# Mutating an antibody against dynein light chain Tctex-type 1

The target is dynein light chain Tctex-type 1, a small subunit of the dynein motor, here from the fish group Osteoglossocephalai.

Target sequence: MEEFNSGDEVGFSPDDASNAVKECIEGVIGGVDYSQNKVNQWTASIVEHSLTQLVKQGKAFKYIVNCAIMQKSGAGLHTANSCYWDTTTDGSCTVRWENRTMYCVVSVFAVAL

The binder is an antibody Fv, a pair of heavy and light variable domains.

Starting design: VH: QVQLQESGPGLVKPSETLSLTCTVSGFSISSYHLHWVRQAPGKGLEWLGVIYYGRYDDYNTPFTSRLTISVDTSKNQFSLKLSSVTAADTAVYYCARSGVLEEVHWGQGTLVTVSS VL: EIVLTQSPDFQSVTPKEKVTITCRASQSIIDFLHWYQQKPDQSPKLLIKHASTLVSGIPSRFSGSGSGTDFTLTINSLEAEDAATYYCQQFIGLQWTFGQGTKLEIK

This is the structural model for those sequences.
């Protein structure tokens, strides 16, 4: 498979995207506890590094990445996505991650050019 | 073309506040990460802090009590203020820009000497 | 804090020889590492971005490799103008850290 594709030959791979995003989450927050002073920095880093890795996988997409971090406080965190688009060319994935002190949810949407 | 240029006094007295401005062109400062980095004579590079998306800041831990980074979007400038300086703060100060999938761009640097 | 340790601190080398500089991170930084060249009285110059991508306008004798914690900058045939100090820099968080530097001199 070529490093860069023009869209029609290779579709979005949810598994490859999920793995790249998980790696980015671990790299940024894998070793830390929730900190109010740092959470804006962490969400920005996770989104931006995820975008970087996704573009490396396939530049034939417009990407939207959303990252939410929530401190664990006994409340649950629930998310949902719904898309009206071309299911044969467009794709998405959601990575749900947690440690002792926080949840992190990253959603990726890839829309073919 | 992307350009960054530091400006400010080259000499600052101990205990005073070091104040520097980075003037930028070729991009909107609210869309990027804007950093200050310094280098003491003969020493390595030391990251001081960042301001990004025009409002969010973060500082290297030793500087959290003395350092403020701010922006003036109308002038395409961002600034550094470092209070209570000592001779240890003598360094070349650089501003730099980073962003998603963007190369890092550096200013030329400006030497600030802290001396009586 | 993520610590970057470069090796060697200093190297005196003969033109046309191959030079290898290493950078080790205290925890995985994936490939979020840059390499810089700095000559006296100049700002750092970006050579390699994201561990292995050569910056436009940089000579092809420079290359970078590695991921995770172990990274290498290679100069395949050293030129006299390559005498400089080289730094690695991590950017996996918005807080940057730099290696301590590697000074190359020409014999």
């Amino acid at each position: 498979m070529e490093e860069f594709n023009s869209g029609d030959e290779v579709g979005f791979s949810p598994d490859d995207a999920s793995n790249a995003v998980k790696e980015c989450i671990e790299g940024v927050i894998g070793g830390v506890d929730y900190s109010q002073n740092k959470v804006n920095q962490w969400t920005a880093s996770i989104v931006e590094h995820s975008l970087t890795q996704l573009v490396k996988q396939g530049k034939a997409f417009k990407y939207i990445v959303n990252c939410a971090i929530m401190q664990k406080s006994g409340a649950g965190l629930h998310t949902a996505n719904s898309c009206y688009w071309d299911t044969t060319t467009d794709g998405s994935c959601t990575v749900r991650w947690e440690n002792r002190t926080m949840y992190c949810v990253v959603s990726v949407f890839a829309v073919a050019l | 073309q992307v350009q960054l240029q530091e400006s400010g006094p080259g000499l600052v007295k101990p205990s005073e506040t070091l104040s520097l401005t980075c003037t930028v062109s070729g991009f909107s400062i609210s869309s990027y990460h804007l950093h200050w980095v310094r280098q003491a004579p003969g020493k390595g590079l030391e990251w001081l802090g960042v301001i990004y998306y025009g409002r969010y800041d973060d500082y290297n831990t030793p500087f959290t009590s003395r350092l403020t980074i701010s922006v003036d979007t109308s002038k395409n400038q961002f600034s550094l203020k470092l209070s209570s300086v000592t001779a240890a703060d003598t360094a070349v100060y650089y501003c730099a820009r980073s962003g998603v999938l963007e190369e890092v761009h550096w200013g030329q640097g400006t030497l600030v000497t802290v001396s009586s | 804090e993520i610590v970057l340790t470069q090796s060697p601190d200093f190297q005196s080398v003969t033109p046309k020889e191959k030079v290898t500089i290493t950078c080790r991170a205290s925890q995985s930084i994936i490939d979020f590492l840059h390499w810089y060249q700095q000559k006296p009285d100049q700002s750092p110059k970006l050579l390699i971005k994201h561990a292995s991508t050569l910056v436009s306008g940089i000579p092809s004798r420079f290359s970078g490799s590695g991921s995770g914690t172990d990274f290498t900058l290679t100069i395949n045939s050293l030129e006299a103008e390559d005498a400089a100090t080289y730094y690695c820099q991590q950017f996996i968080g918005l807080q940057w850290t730099f290696g301590q530097g590697t000074k190359l001199e020409i014999k």

The site is mostly helical, with one stretch from Glu23 to Val28, another from Asn40 to Lys56, and Lys38 in a loop. Below, "heavy" and "light" always mean the antibody's chains, numbered sequentially rather than by an antibody scheme. All structures, and all effects on binding, are computed rather than measured.

## 1. Heavy Tyr52 to Phe, Asp58 to Asn and Leu101 to Gly; light Ile30 to Leu

Heavy Tyr52 hydrogen-bonds to the target's backbone at Asn40 and Gln41, and heavy Asp58 forms a salt bridge with its Lys38. Heavy Leu101 rests on target Thr52 and Val55, and light Ile30 on target Glu23 and Cys24.

Introducing these mutations greatly decreases predicted affinity, leaving no reliable model of the complex. Losing a hydroxyl, a charge and a hydrophobic side chain together may be too costly, but their effects cannot be separated.

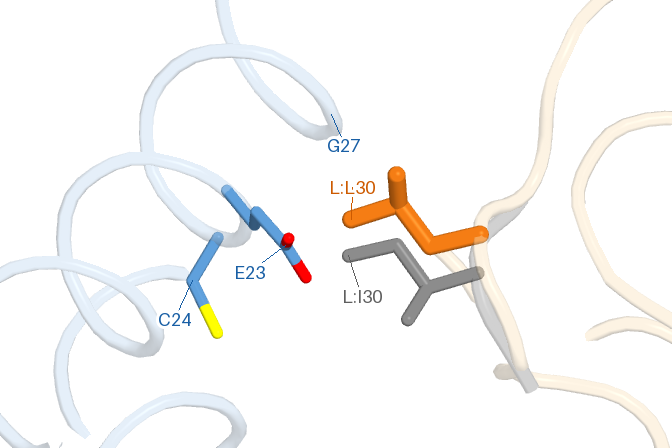
Light Ile30 (gray) to Leu (orange), with target Glu23, Cys24 and Gly27 in blue. Dashes in these pictures mark polar contacts in a single prediction; the text counts only contacts that most of the models share.

## 2. Heavy Tyr52 to Gln; light Phe32 to Gln

Two aromatic residues become amides: heavy Tyr52, which bonds to the target's backbone, and light Phe32, which lies against its Cys24, His49, Thr52 and Gln53.

Adding this pair should make binding much weaker. The antibody's placement becomes uncertain, and either lost ring could be responsible.

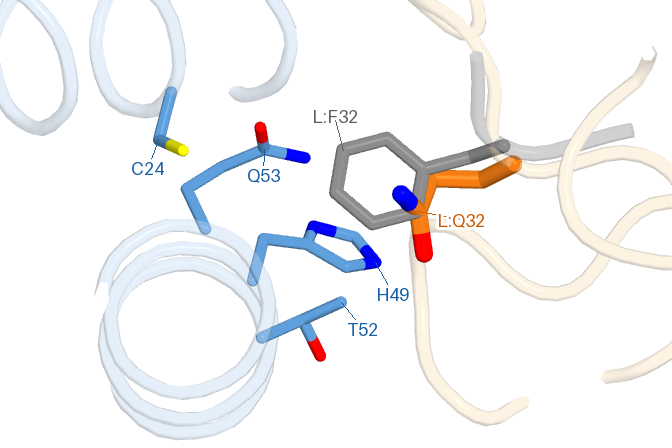
Light Phe32 to Gln, with target Cys24, His49, Thr52 and Gln53.

## 3. Light Gly93 to Lys

Light Gly93, in CDR-L3, has no lasting contact with the target.

Versus the starting design, this variant is predicted to bind better, and it becomes the best design so far. The lysine grazes target Gly27, Val28, Val32 and His49. None is acidic, so added surface contact or a less flexible loop is a likelier explanation than charge pairing.

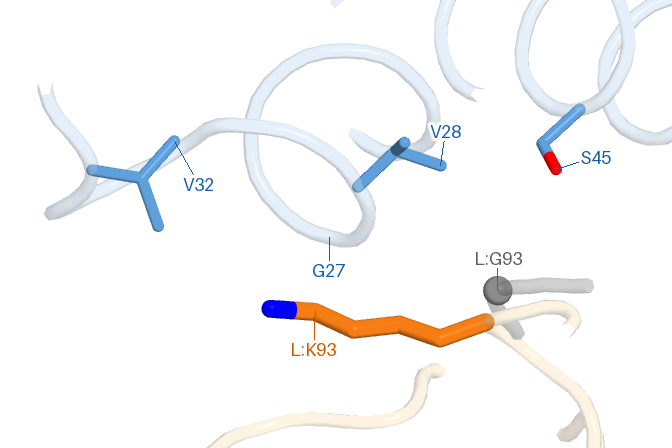
Light Gly93 to Lys, with target Gly27, Val28, Val32 and Ser45.

## 4. Heavy Tyr56 to Trp; light Ile30 to Trp, Phe32 to Met and Lys93 to Asn

Heavy Tyr56 touches target Asn40. Light Ile30 and Phe32 cover the two helical stretches, and light Lys93 brushes both.

There is reason to expect much weaker binding. No dependable pose emerges, so crowding by the tryptophans and loss of the phenyl ring remain guesses.

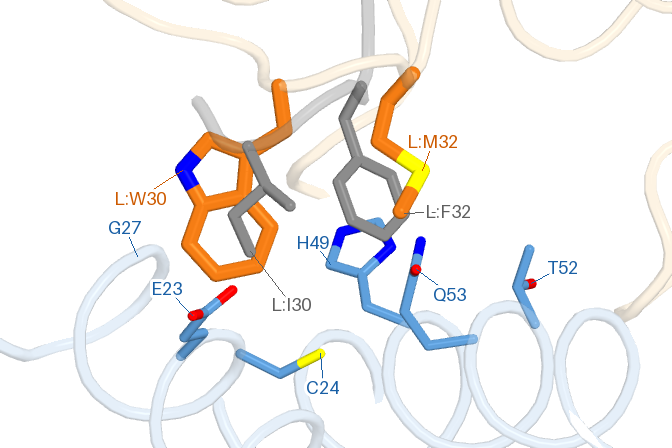
Light Ile30 to Trp and Phe32 to Met, with target Glu23, Cys24, His49 and Gln53.

## 5. Heavy His33 to Leu; light Leu94 to Ile

Heavy His33 hydrogen-bonds to target Glu48, and light Leu94 sits against target Gln41.

Introducing both mutations leaves predicted affinity about unchanged, and neither is kept. Light Ile94 preserves its contact, while heavy Leu33 loses touch with the target, suggesting that the histidine's bond is dispensable here.

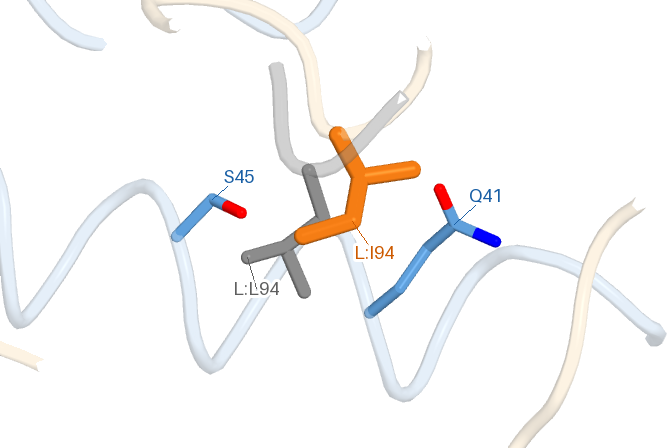
Light Leu94 to Ile, with target Gln41 and Ser45.

## 6. Heavy Tyr53 to Arg

Heavy Tyr53, in CDR-H2, also hydrogen-bonds to target Glu48.

Adding arginine should make binding little different, so tyrosine stays. Although arginine could pair with that glutamate, it settles against target Ala44, perhaps trading one modest contact for another.

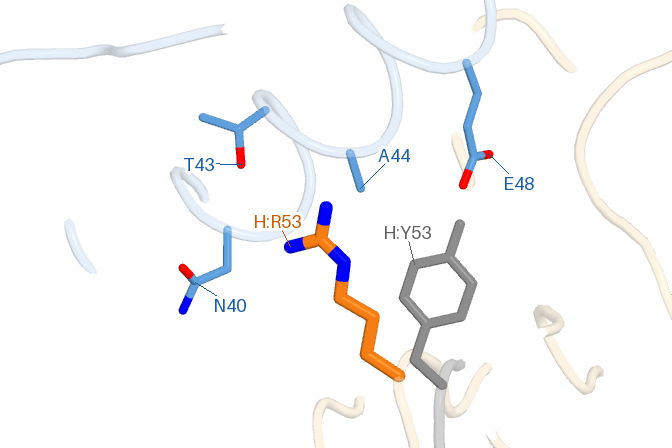
Heavy Tyr53 to Arg, with target Asn40, Thr43, Ala44 and Glu48.

## 7. Light Lys93 to Leu

Light Lys93 makes glancing contacts around target Gly27 and Val28.

Versus the best design so far, this variant is modelled to bind about equally well, and lysine remains. Leucine rests on target Val28, while light His50 loses contact with target Lys56. A positive charge at light position 93 seems unnecessary.

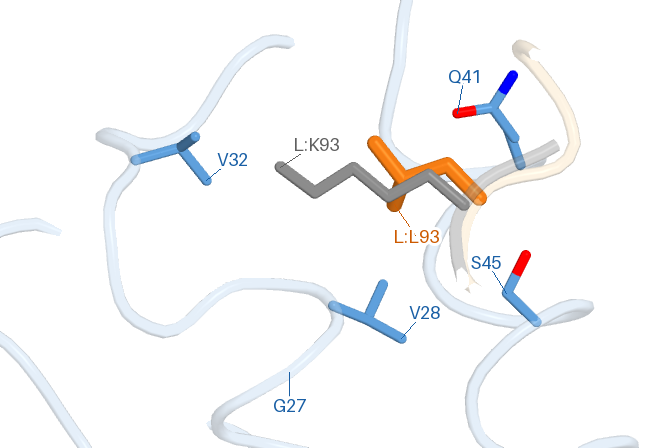
Light Lys93 to Leu, with target Gly27, Val28 and Val32.

## 8. Heavy Ile29 to Leu, Tyr52 to Arg and Tyr56 to Phe; light Lys93 to Gly

Heavy Ile29 has no stable target contact, while heavy Tyr52 and Tyr56 meet target Gln41 and Asn40, respectively. Light Lys93 skims the surface near target Val28.

There is reason to expect neither stronger nor weaker binding, and the set is not kept. Heavy Arg52 forms a salt bridge with target Glu48, and heavy Phe56 spreads over target Asn40, Gln41 and Ala44. These gains may offset giving up the lysine.

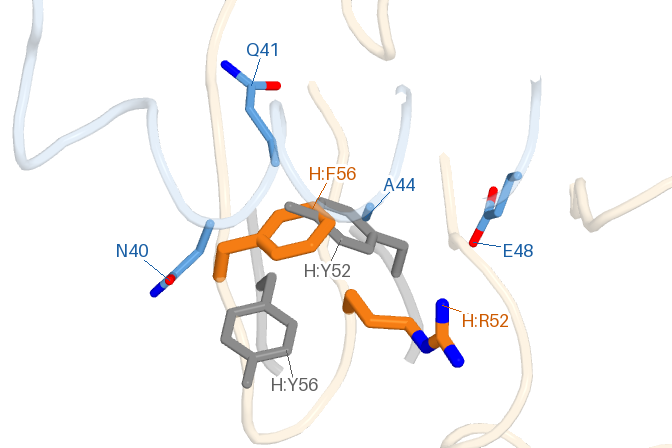
Heavy Tyr56 to Phe and Tyr52 to Arg, with target Asn40, Gln41, Ala44 and Glu48.

## 9. Heavy Tyr56 to Arg; light Phe32 to Trp, Ile92 to Asp and Lys93 to Ser

Light Ile92 covers target Gly27, and its backbone bonds to target His49, which light Phe32 and Lys93 also touch. Heavy Tyr56 contacts target Asn40.

Introducing these mutations sharply lowers computed affinity, and the binding geometry is unresolved. Aspartate may be costly to bury against glycine, or tryptophan too large.

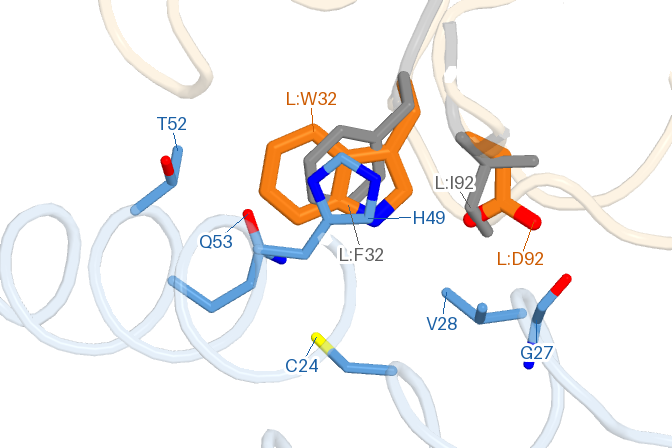
Light Phe32 to Trp and Ile92 to Asp, overlaid on the earlier pose, with target Gly27, His49 and Gln53.

## 10. Heavy Tyr53 to Arg; light Ile30 to Pro

Heavy Tyr53 bonds to target Glu48, and light Ile30 leans on target Glu23 and Cys24.

Adding this pair should leave binding much the same, and it is not carried forward. Arginine only brushes target Asn40 and Ala44, and proline target Glu23. New packing between light Ile92 and target His49 may compensate.

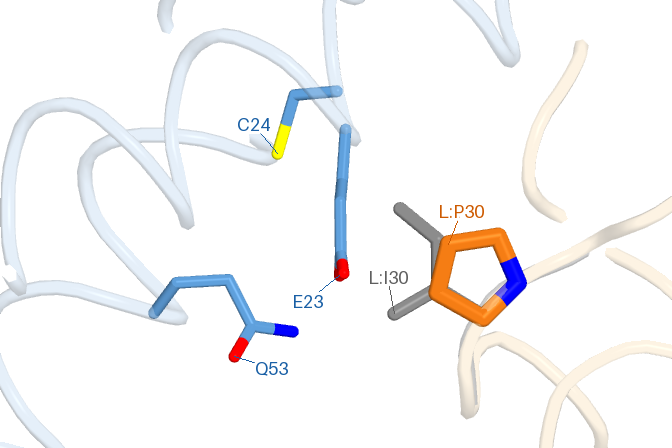
Light Ile30 to Pro, with target Glu23, Cys24 and Gln53.

## 11. Heavy His33 to Asn; light Phe32 to Ser, Ile92 to Tyr and Lys93 to Val

Heavy His33 bonds to target Glu48, while the three light residues gather around target His49.

Versus the best design so far, this variant is predicted to bind far worse and cannot be placed reliably. Serine may leave a gap where the phenyl ring lay, though the other mutations could contribute.

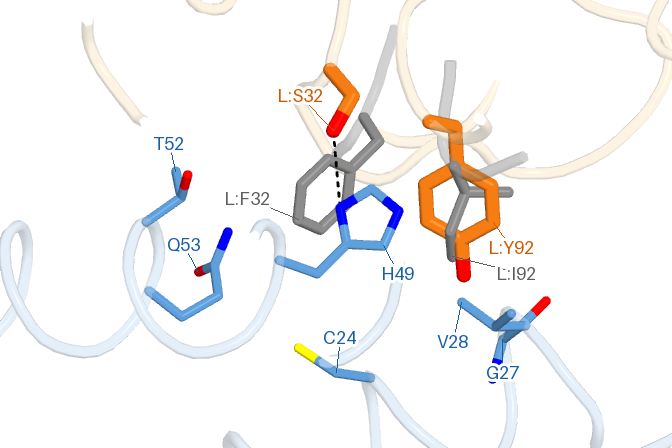
Light Ile92 to Tyr and Phe32 to Ser, with target Gly27, His49 and Gln53.

## 12. Heavy Tyr52 to Gln and Tyr53 to Met

Heavy Tyr52 packs against target Gln41 and bonds to its backbone, while heavy Tyr53 bonds to target Glu48.

There is reason to expect stronger binding, and both mutations are kept. The contacts do not explain why: glutamine just reaches target Ala44, and methionine holds no lasting contact. Since variant 2 shares the heavy Gln52, its loss now points toward the light Phe32 mutation.

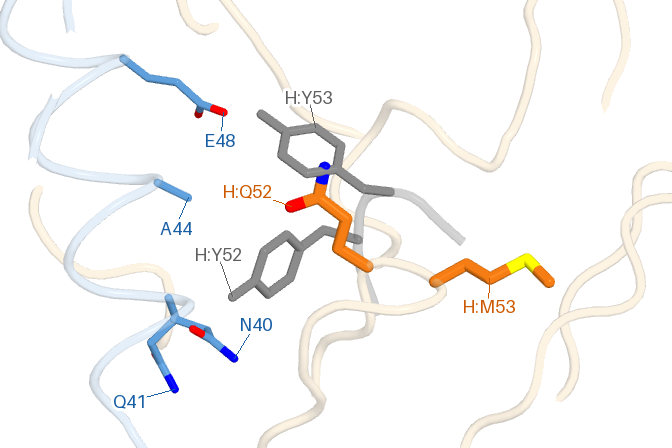
Heavy Tyr52 to Gln and Tyr53 to Met, with target Asn40, Gln41, Ala44 and Glu48.

## 13. Heavy Tyr56 to Gln, Asp58 to Trp and Gly99 to Asn; light Phe32 to His

Heavy Tyr56 and Asp58 together engage target Lys38, Asn40 and Gln41. Heavy Gly99 grazes target Glu48, and light Phe32 meets target His49 and Gln53.

Introducing these mutations greatly reduces predicted affinity, with no trustworthy pose. Removing the salt bridge and making the light chain's ring polar are both plausible causes.

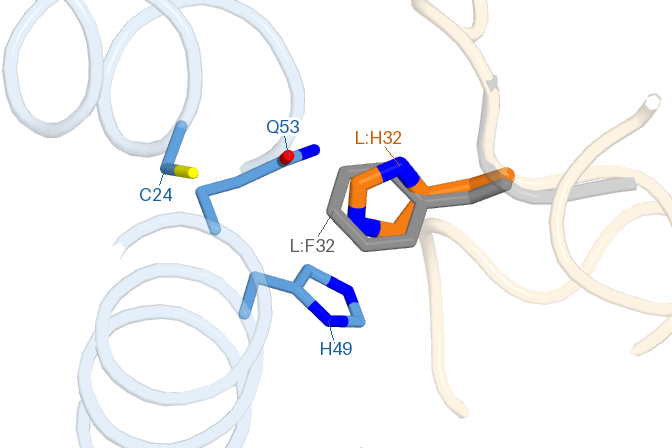
Light Phe32 to His, overlaid on the earlier pose, with target Cys24, His49 and Gln53.

## 14. Heavy Ser31 to Asp and Tyr56 to Phe; light Ile92 to Leu and Leu94 to Ile

Heavy Ser31 lacks a stable target contact. Heavy Tyr56 covers target Asn40 and Gln41, light Ile92 engages target Gly27 and His49, and light Leu94 touches target Gln41.

Adding these mutations should make binding tighter, and all four are kept. Those contacts persist, while heavy Arg55 now meets target Ala44. Light Lys93 gains a hydrogen bond to the target's Gly27 backbone, and light Gln95 one to its Gln41. Small shape changes may seat the loops better, but no single mutation can be credited.

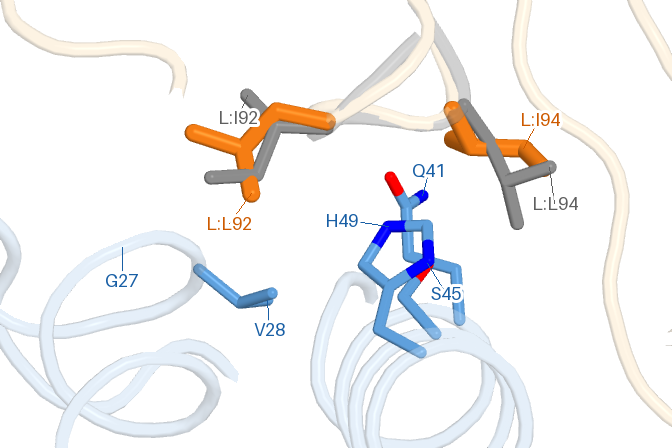
Light Ile92 to Leu and Leu94 to Ile, with target Gly27, Gln41 and His49.

## 15. Heavy Phe56 to Gln; light Ile30 to His, Asp31 to Gln and Phe32 to Ala

Heavy Phe56 lies on target Asn40 and Gln41. Light Asp31 hydrogen-bonds to target Gln53 and pairs with target Lys56, while light Ile30 and Phe32 together cover target Glu23, Cys24, His49 and Gln53.

Versus the best design so far, this variant is expected to bind far worse, and its position is uncertain. CDR-L1 probably suffers from losing a salt bridge and hydrophobic packing together.

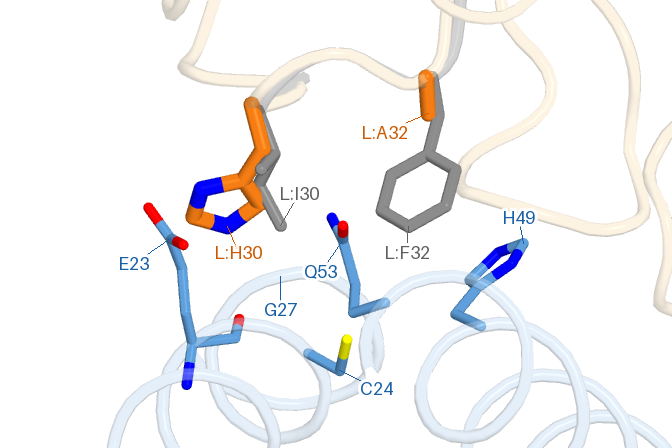
Light Ile30 to His and Phe32 to Ala, overlaid on the earlier pose, with target Glu23, Cys24, His49 and Gln53.

## The resulting design

Variant 14 is the best overall, with a confidently modelled interface and far better predicted binding than the start. Its new residues are heavy Asp31, Gln52, Met53 and Phe56, and light Leu92, Lys93 and Ile94.

Final design: VH: QVQLQESGPGLVKPSETLSLTCTVSGFSISDYHLHWVRQAPGKGLEWLGVIQMGRFDDYNTPFTSRLTISVDTSKNQFSLKLSSVTAADTAVYYCARSGVLEEVHWGQGTLVTVSS VL: EIVLTQSPDFQSVTPKEKVTITCRASQSIIDFLHWYQQKPDQSPKLLIKHASTLVSGIPSRFSGSGSGTDFTLTINSLEAEDAATYYCQQFLKIQWTFGQGTKLEIK

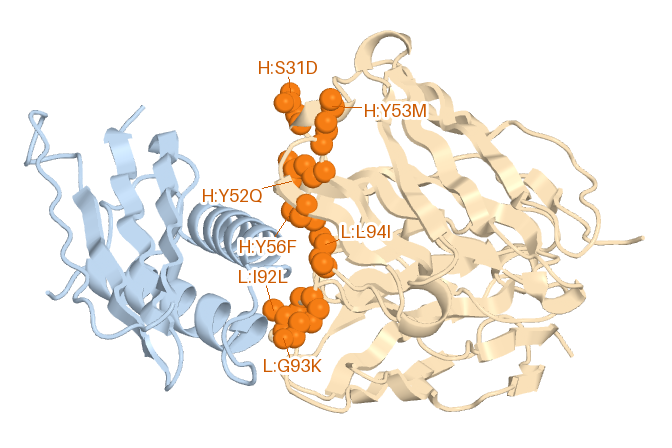
The final complex, with the target pale blue, the binder pale orange and side chains that differ from the start as orange spheres.

## What this target wants

On the light chain, the predictions favor Phe32 against target Cys24, His49 and Gln53. They also favor branched hydrophobic residues at light 92 and 94, against target Gly27 and Gln41, and lysine or leucine at light 93. On the heavy chain, tyrosine or phenylalanine suits position 56, beside target Asn40 and Gln41. Heavy 52 and 53 tolerate change, with glutamine and methionine favored as a pair.

Every favored design keeps light Asp31 and heavy Asp58 opposite target Lys56 and Lys38, and heavy Leu101 near target Val55, although none is tested alone. The predictions argue against stripping out these charges and packing groups, and especially against replacing light Phe32. Every variant that replaces it, always alongside other mutations, is predicted to bind far worse.